# Changing a minibinder against a Deinococcus DsbD-like domain

The target was a Deinococcus protein containing a thiol:disulfide interchange protein DsbD N-terminal domain. Its site comprised the exposed edge of a strand and several surrounding loops, with both arginines and hydrophobic side chains on display.

Target sequence: MRPLPLLLAPLLLSAGVAGATPLTVEVRFDLHGVLVNRAAPSALTLHGPGRAPLPVRLSGPASVTHPESFGLLLPVRVTLPAAPAGELRLRGPLFVCGLRERVCRRVDLNLPVPVTAGAARVTVTDADLAPRRSLWPGR

Starting binder, 67 residues: DIKEEIGRRFLEEGLKKDPQKRELASRFDLKFAFLKYYPSVNIIVAFFRFEKEGDTYLLIVRAKIKR

The predicted pose of the binder on its target:
Amino acid sequence: MRPLPLLLAPLLLSAGVAGATPLTVEVRFDLHGVLVNRAAPSALTLHGPGRAPLPVRLSGPASVTHPESFGLLLPVRVTLPAAPAGELRLRGPLFVCGLRERVCRRVDLNLPVPVTAGAARVTVTDADLAPRRSLWPGR
Amino acid sequence: DIKEEIGRRFLEEGLKKDPQKRELASRFDLKFAFLKYYPSVNIIVAFFRFEKEGDTYLLIVRAKIKR
């Protein structure tokens, strides 16, 4: 047989897994009206089709005046082995406290994480954490 | 549970001093959730869970440890 079959065989054998490119997902927090509680069981995860949820672990220095809360939430970077086939979402409970209040509330996040040019970023803002209704009547 | 007993005592002391806590205690069933100690500031924080219209809340009760 001619050399053409041998050249094709090595190329076929070496091409099998070259397509997967890791995706770095960055979760940022731009919060001015609330603090995130660091003692309560907040549990954010990244969700995509056909994938196990990946944890997004919160970190940062504690608030000086509210030691049970983060004073600053650092950006979180999570690396996926490949971009998901569908929509990537940030999900899970987050416990948020008013700056002057002694009450925290559970917010169940479900935010899209857009993927652009091989990067994925989402910023959680005060608007994403706004209460659906007041705890107090007339407030 | 010793932590719940400590938390309940802190809540009782807070009710004496804080009209907002009294109002919450009168309106909602405050269930003990957990207790955390912060050694750098020598503060214990007790957390009590309650619900309103399907929403979950935590009441924070802070107490400075004597000494």

All structures and binding changes described here were predicted, and none was measured. Each round changed the binder and compared the result with the parent, the best design up to that point.

## Round 1: Lys for Glu53, Glu for Asp55 and Ile60

With lysine in place of Glu53 and glutamate in place of both Asp55 and Ile60, predicted affinity fell sharply relative to the parent. The variant could not be placed reliably on the target.

Binder Glu53 and Asp55 had formed salt bridges with target Arg133, while Ile60 had rested against target Glu68, Arg102 and Cys104. Lys53 might have repelled Arg133, and Glu60 might have repelled Glu68, but the effects could not be separated.

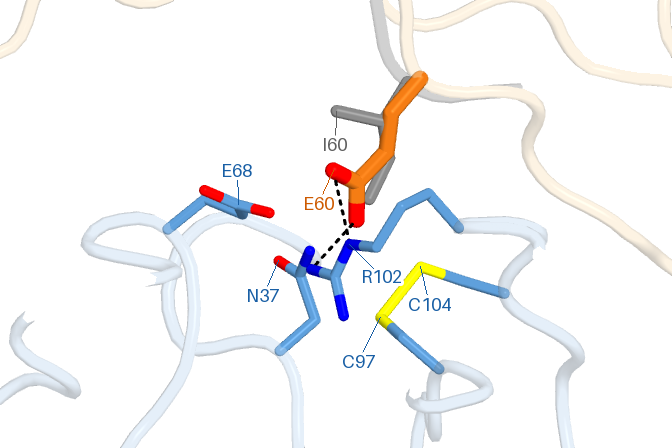
Glutamate (orange) in place of Ile60 (gray), with target residues including Glu68, Arg102 and Cys104 in blue. Throughout, dashed lines are the polar contacts of just the one model drawn; a bond that most other predictions lack is treated as absent in the text.

## Round 2: Lys for Arg9, Tyr for Phe32, Val for Ile60

Lysine in place of Arg9, tyrosine in place of Phe32 and valine in place of Ile60 together favored predicted binding. This variant became the parent.

Binder positions 9 and 32 had no lasting target contact before or after. The smaller Val60, in the third strand, lost touch with target Cys104 but still met Glu68 and paired backbones with Arg102. Binder Asp18 also gained a salt bridge to Arg102. No single change could be credited.

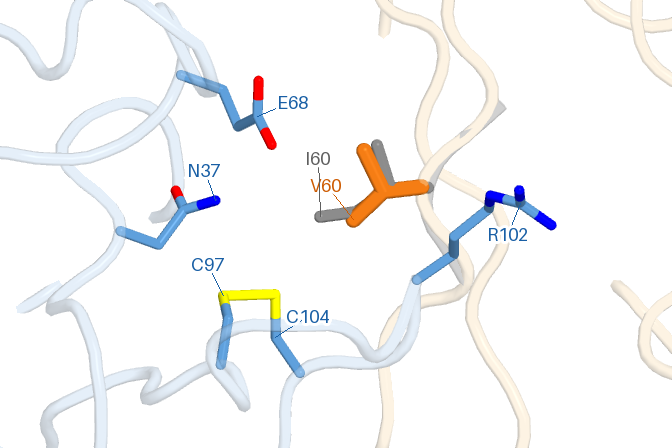
Valine in place of Ile60, with target Glu68, Arg102 and Cys104.

## Round 3: His for Glu23 and Phe47, Ile for Lys36

Predicted affinity after placing histidine at Glu23 and Phe47 and isoleucine at Lys36 stood far below the parent's. No dependable binding arrangement emerged.

Binder Glu23 had lain against target Trp136, Lys36 against Ala39, and Phe47 against Ala39 and Glu68. Disturbing two neighbors of Ala39 at once may have been costly.

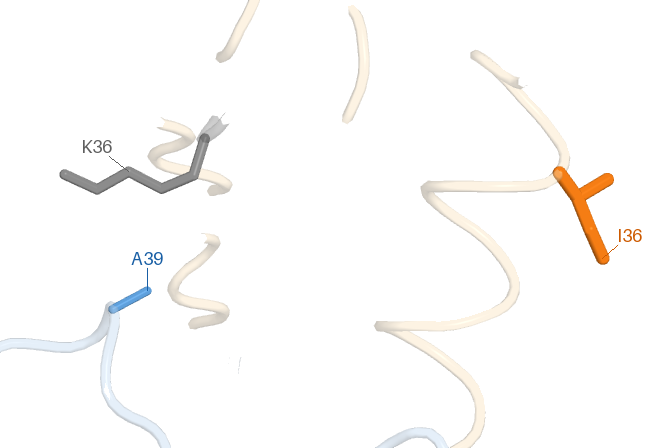
Isoleucine in place of Lys36, overlaid on the parent's pose, with target Ala39.

## Round 4: Ile for Lys21

With isoleucine in place of Lys21, predicted affinity increased, and the variant became the parent.

In the binder's second helix, Lys21 had held a positive charge beside target Arg102. Isoleucine kept the contact without the charge, probably relieving repulsion. Binder Gln20 gained hydrogen bonds to the target backbone at Arg100 and Arg102, and binder Arg27 gained one at Leu135.

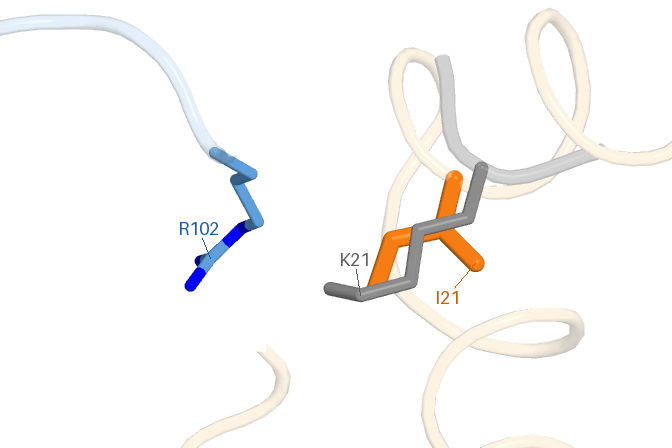
Isoleucine in place of Lys21, with target Arg102.

## Round 5: Leu for Ile44

Leucine in place of Ile44 had a neutral influence on predicted binding and was not kept. Neither of these similar side chains in the binder's second strand engaged the target consistently.

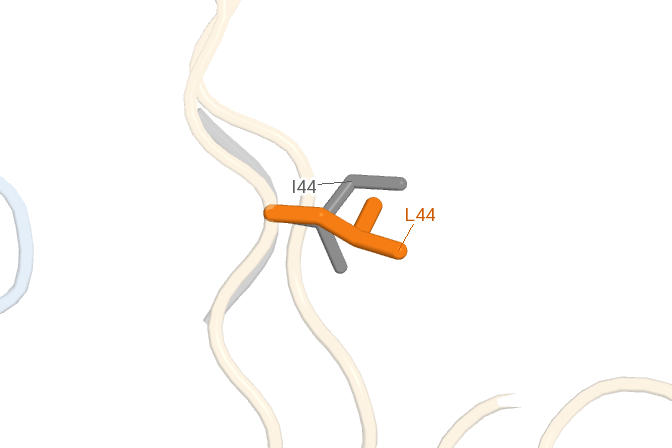
Leucine in place of Ile44, with no target residue near enough to draw.

## Round 6: Thr for Val41, Leu for Ile44, His for Lys52

Predicted affinity with threonine in place of Val41, leucine in place of Ile44 and histidine in place of Lys52 stood level with that of the parent, which was retained.

Binder Val41 had rested on target Pro67, whereas the more polar threonine only grazed Val64 and Pro67. Binder position 52 traded a hydrogen bond to the backbone of target Ser134 for contact with Leu135. Small gains and losses may have cancelled.

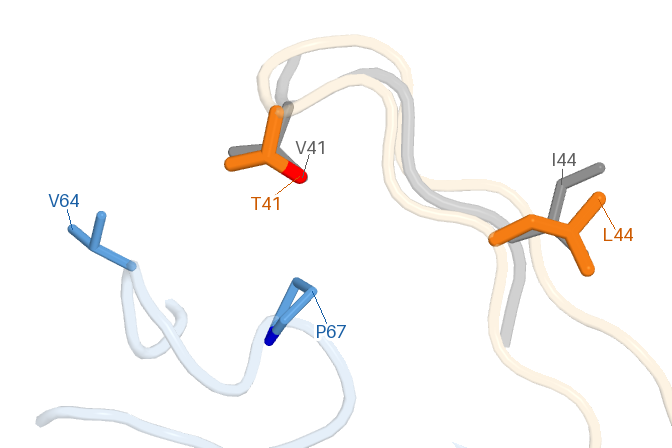
Threonine in place of Val41 and leucine in place of Ile44, with target Val64 and Pro67.

## Round 7: Asn for Arg67

With asparagine in place of Arg67, predicted affinity matched the parent's, and the change was dropped. This last residue of the binder had no stable target contact, charged or neutral.

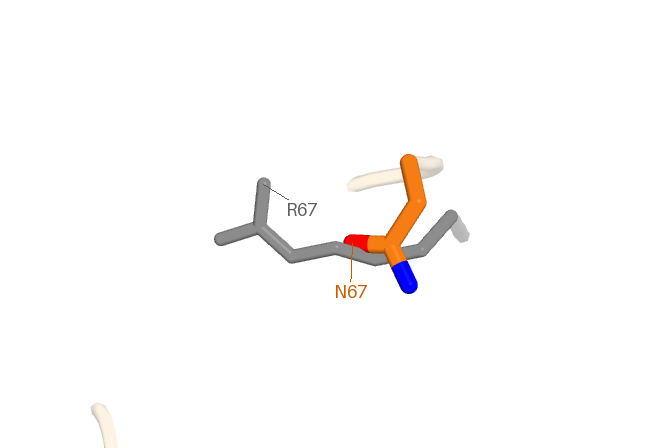
Asparagine in place of Arg67, with no target residue in range.

## Round 8: Glu for Ser26

Glutamate in place of Ser26 left predicted binding about the same and was not adopted. Although the target was rich in arginine, the new acid on the binder's second helix found no regular partner.

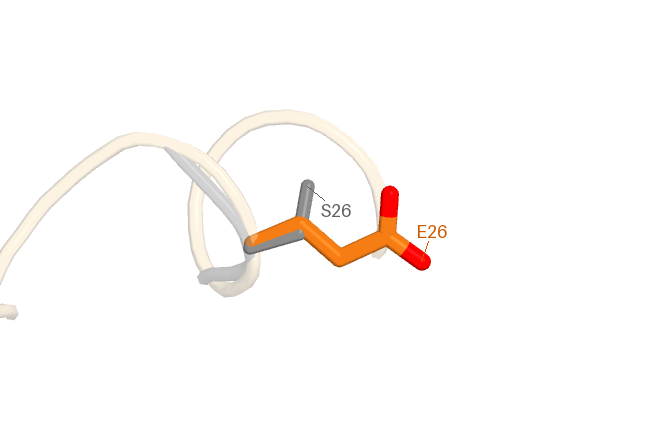
Glutamate in place of Ser26, with no target residue close enough to show.

## Round 9: Ala for Glu12, Thr for Val41, Asn for Arg67

Predicted affinity with alanine in place of Glu12, threonine in place of Val41 and asparagine in place of Arg67 stood far below the parent's.

Binder Thr41 met target Val64 instead of Pro67, and binder Gln20 lost both hydrogen bonds to the target backbone. Thr41 and Asn67 had been tolerated earlier, casting suspicion on Ala12 or the combination. Position 12 had no steady target contact, however, so direct contacts offered little explanation.

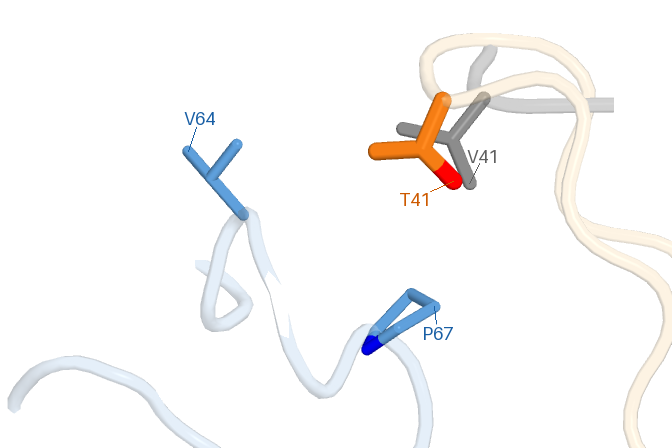
Threonine in place of Val41, with target Val64 and Pro67.

## Round 10: Phe for Tyr32

With phenylalanine in place of Tyr32, predicted affinity matched the parent's, so tyrosine stayed. Neither ring in the binder's first strand held a target contact. This reversal suggested that the hydroxyl had contributed little in round 2.

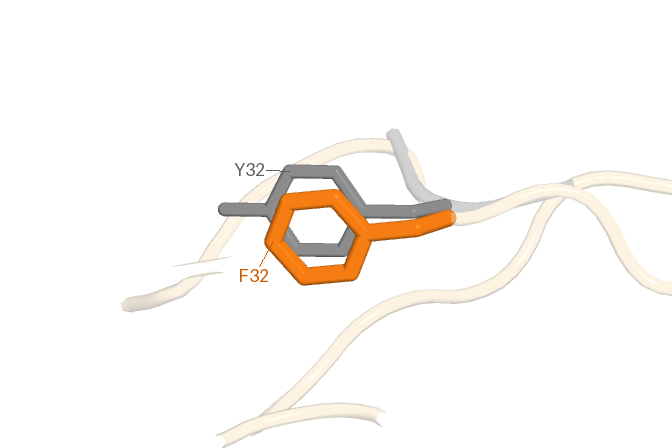
Phenylalanine in place of Tyr32, with no target residue near enough to draw.

## Round 11: His for Phe28, Tyr for Phe34, Glu for Tyr38

Histidine in place of Phe28, tyrosine in place of Phe34 and glutamate in place of Tyr38 strongly disfavored predicted binding.

Binder His28 lost the contact that phenylalanine had made with target Leu135. Binder Tyr34 added a hydrogen bond to the backbone of target Ala40. Binder Glu38 formed a salt bridge with target Arg38 but, unlike tyrosine, did not touch Glu68. The new polar bonds apparently failed to make up for the lost aromatic packing.

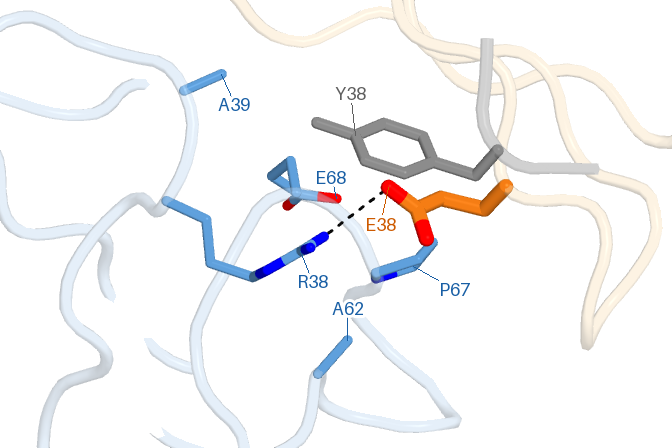
Glutamate in place of Tyr38, with target Arg38, Pro67 and Glu68.

## Round 12: Pro for Ala46, Asp for Lys52, Leu for Val60

Predicted affinity with proline in place of Ala46, aspartate in place of Lys52 and leucine in place of Val60 stood level with the parent's. None was carried forward.

Binder Leu60 reached further, adding target Val103 and Cys104. Binder Asp52 exchanged the hydrogen bond to target Ser134 for one from its own backbone to Arg133, and touched Leu135. Pro46 made no steady contact. Proline usually strains a strand, which might have offset the extra packing.

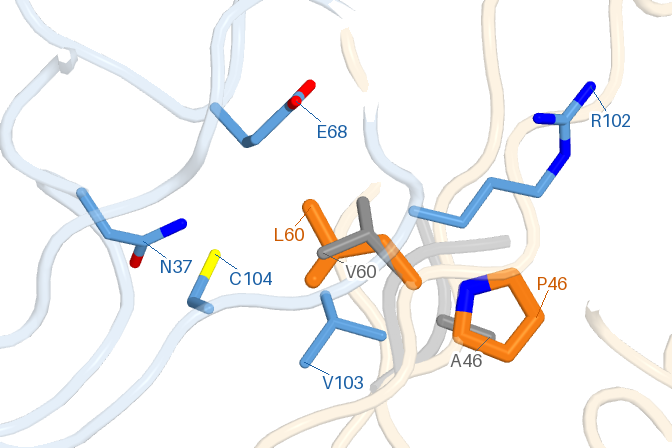
Leucine in place of Val60 and proline in place of Ala46, with target Glu68, Arg102, Val103 and Cys104.

## Round 13: Asp for Arg62

With aspartate in place of Arg62, predicted affinity decreased steeply.

Binder Arg62, in the third strand, had sat near the like charge of target Arg102, and aspartate turned that into a salt bridge. Yet it gave up a hydrogen bond and packing with target His66 and a salt bridge with Glu68. Those interactions evidently outweighed the repulsion.

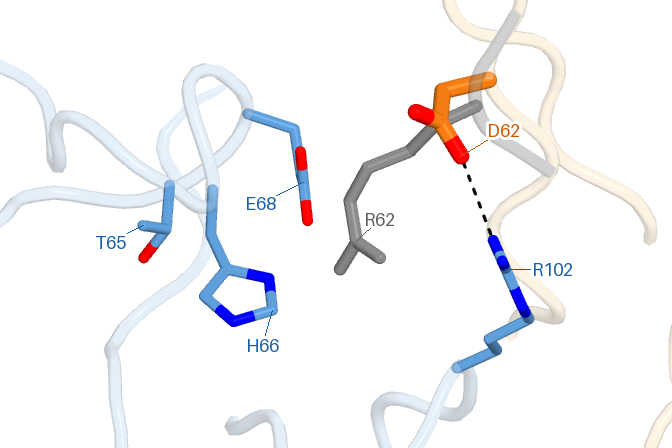
Aspartate in place of Arg62, with target His66, Glu68 and Arg102.

## Round 14: Asp for Phe47

Aspartate in place of Phe47 heavily disfavored predicted binding and left no credible model of the complex.

The ring, on the binder's second strand, had covered target Ala39 and Glu68. A short acid probably left a gap and set negative charge beside Glu68. The loss of a ring to aspartate here also made histidine at this position a plausible contributor in round 3.

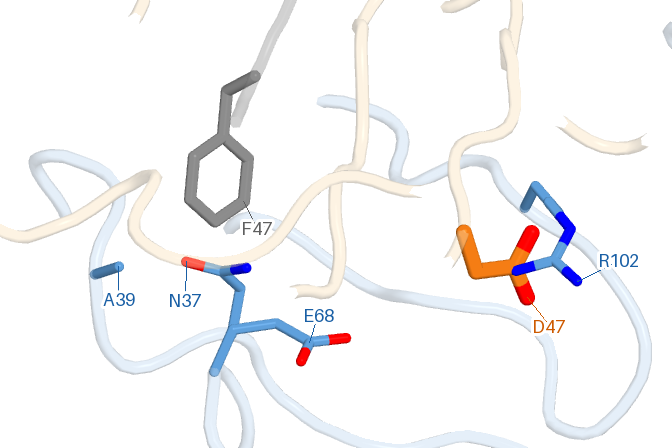
Aspartate in place of Phe47, overlaid on the parent's pose, with target Asn37, Ala39, Glu68 and Arg102.

## Round 15: Leu for Ile43, Tyr for Phe47, Arg for Leu59

Predicted affinity with leucine in place of Ile43, tyrosine in place of Phe47 and arginine in place of Leu59 stood below the parent's.

Binder Leu43 still touched target Pro67. Binder Tyr47 kept target Ala39 and hydrogen bonded to Asn37, but lost Glu68. Binder Arg59 put positive charge against target Arg102, whose salt bridge with binder Asp18 disappeared. Either Tyr47 or Arg59 could plausibly have hurt.

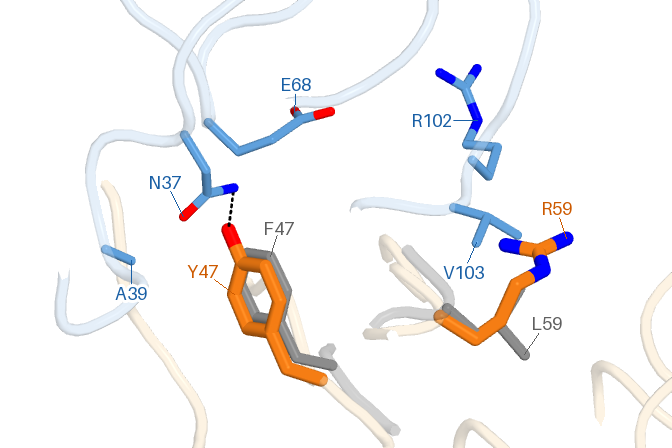
Tyrosine in place of Phe47 and arginine in place of Leu59, with target Asn37, Ala39, Glu68 and Arg102.

## Round 16: Leu for Ile43

With leucine in place of Ile43 alone, predicted affinity matched the parent's, and isoleucine remained. Both gave target Pro67 a hydrophobic partner, so the previous round's decline more likely involved binder position 47 or 59.

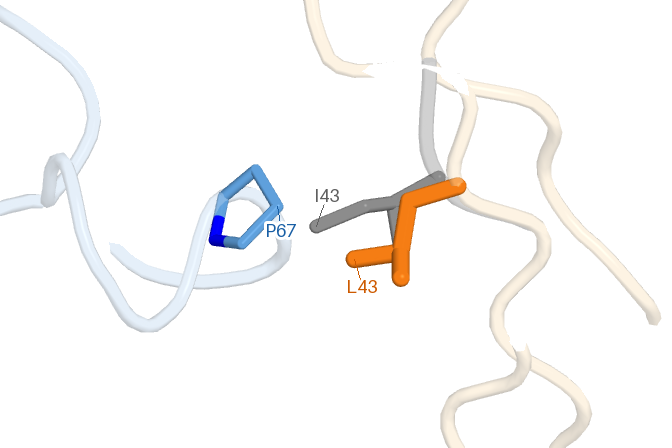
Leucine in place of Ile43, with target Pro67.

## Round 17: Arg for Val45

Arginine in place of Val45 strongly disfavored predicted binding.

Valine, in the binder's second strand, had rested against target Glu68. Arginine formed a salt bridge there, but binder Gln20 and Arg27 lost their hydrogen bonds to the target backbone. The long side chain may have shifted the binder out of position.

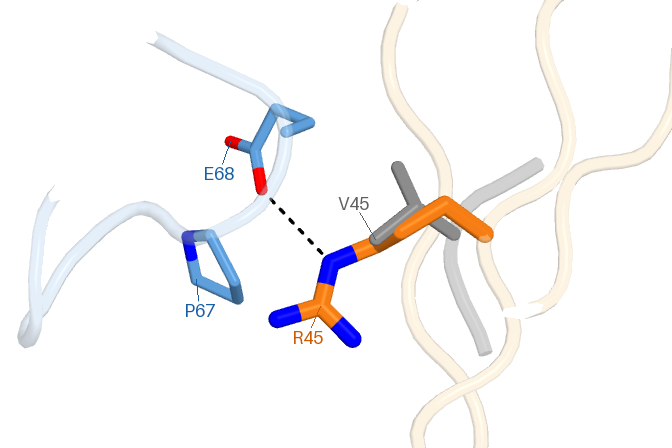
Arginine in place of Val45, with target Pro67 and Glu68.

## Round 18: Gln for Leu58

Predicted affinity with glutamine in place of Leu58 stood far below the parent's.

Glutamine preserved the third strand's backbone pairing with target Cys104 but lost leucine's contact with target Phe95. Binder Phe34 and Lys36 also lost target Ala40 and Ala39, respectively. A polar amide seemed a poor fit for this hydrophobic patch.

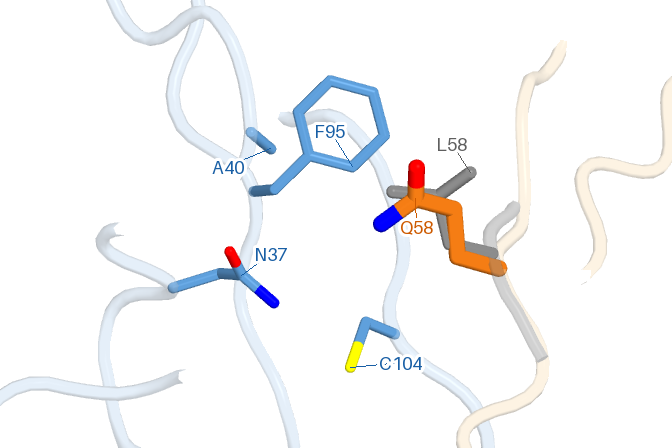
Glutamine in place of Leu58, with target Asn37, Ala40, Phe95 and Cys104.

## Round 19: Tyr for Ile21, Lys for Arg27, Asp for Glu53

With tyrosine in place of Ile21, lysine in place of Arg27 and aspartate in place of Glu53, predicted affinity dropped greatly.

Binder Tyr21 only brushed target Arg102. Binder Lys27 lost arginine's hold on target Leu135 and Pro137, and Asp53 lost the salt bridge to target Arg133. The latter two changes preserved charge but probably lacked the necessary reach, although their individual costs were unknown.

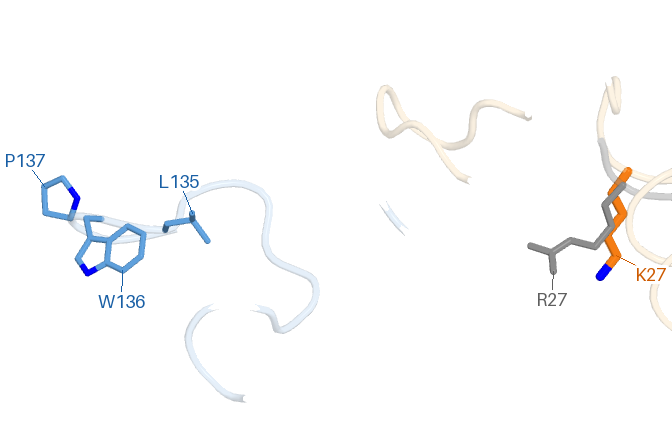
Lysine in place of Arg27, with target Leu135, Trp136 and Pro137.

## The resulting design

The best design was the round 4 variant, carrying Lys9, Ile21, Tyr32 and Val60. It had a confidently modelled interface and was predicted to bind better than the starting binder.

Final sequence: DIKEEIGRKFLEEGLKKDPQIRELASRFDLKYAFLKYYPSVNIIVAFFRFEKEGDTYLLVVRAKIKR

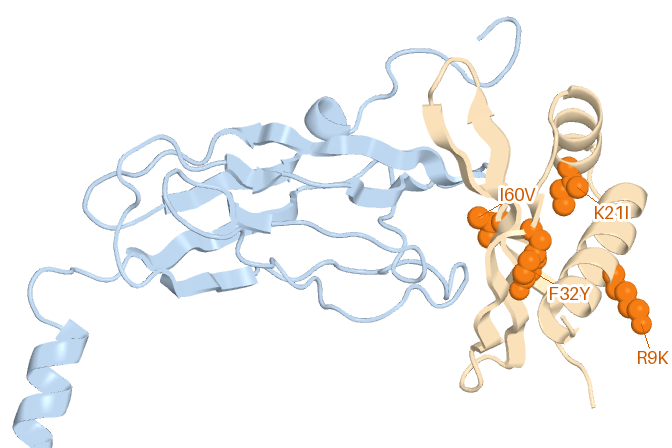
The final complex, with the target pale blue, the binder pale orange and side chains that differ from the start as orange spheres.

## What the predictions favored

The favored binder paired its backbone at positions 56, 58 and 60 with target Arg106, Cys104 and Arg102. Hydrophobic side chains flanked that seam: Leu58 on target Phe95, Phe47 on Ala39 and Glu68, a compact Val45, and an aliphatic residue at 60. Less directly, the results supported binder Phe28 against target Leu135 and Tyr38 against the Pro67 loop.

Around target Arg102, the predictions favored uncharged Ile21 and Leu59, with binder Asp18 supplying a countercharge. Binder Arg62 was worth keeping for target His66 and Glu68. The best design also retained Glu53 and Asp55 for target Arg133, and Gln20 and Arg27 for backbone hydrogen bonds.

The changes to avoid were an acid at binder position 47 or 62, a polar side chain at 58, and a long, charged one at 45. In these predictions, a new salt bridge did not repay the loss of an existing close fit.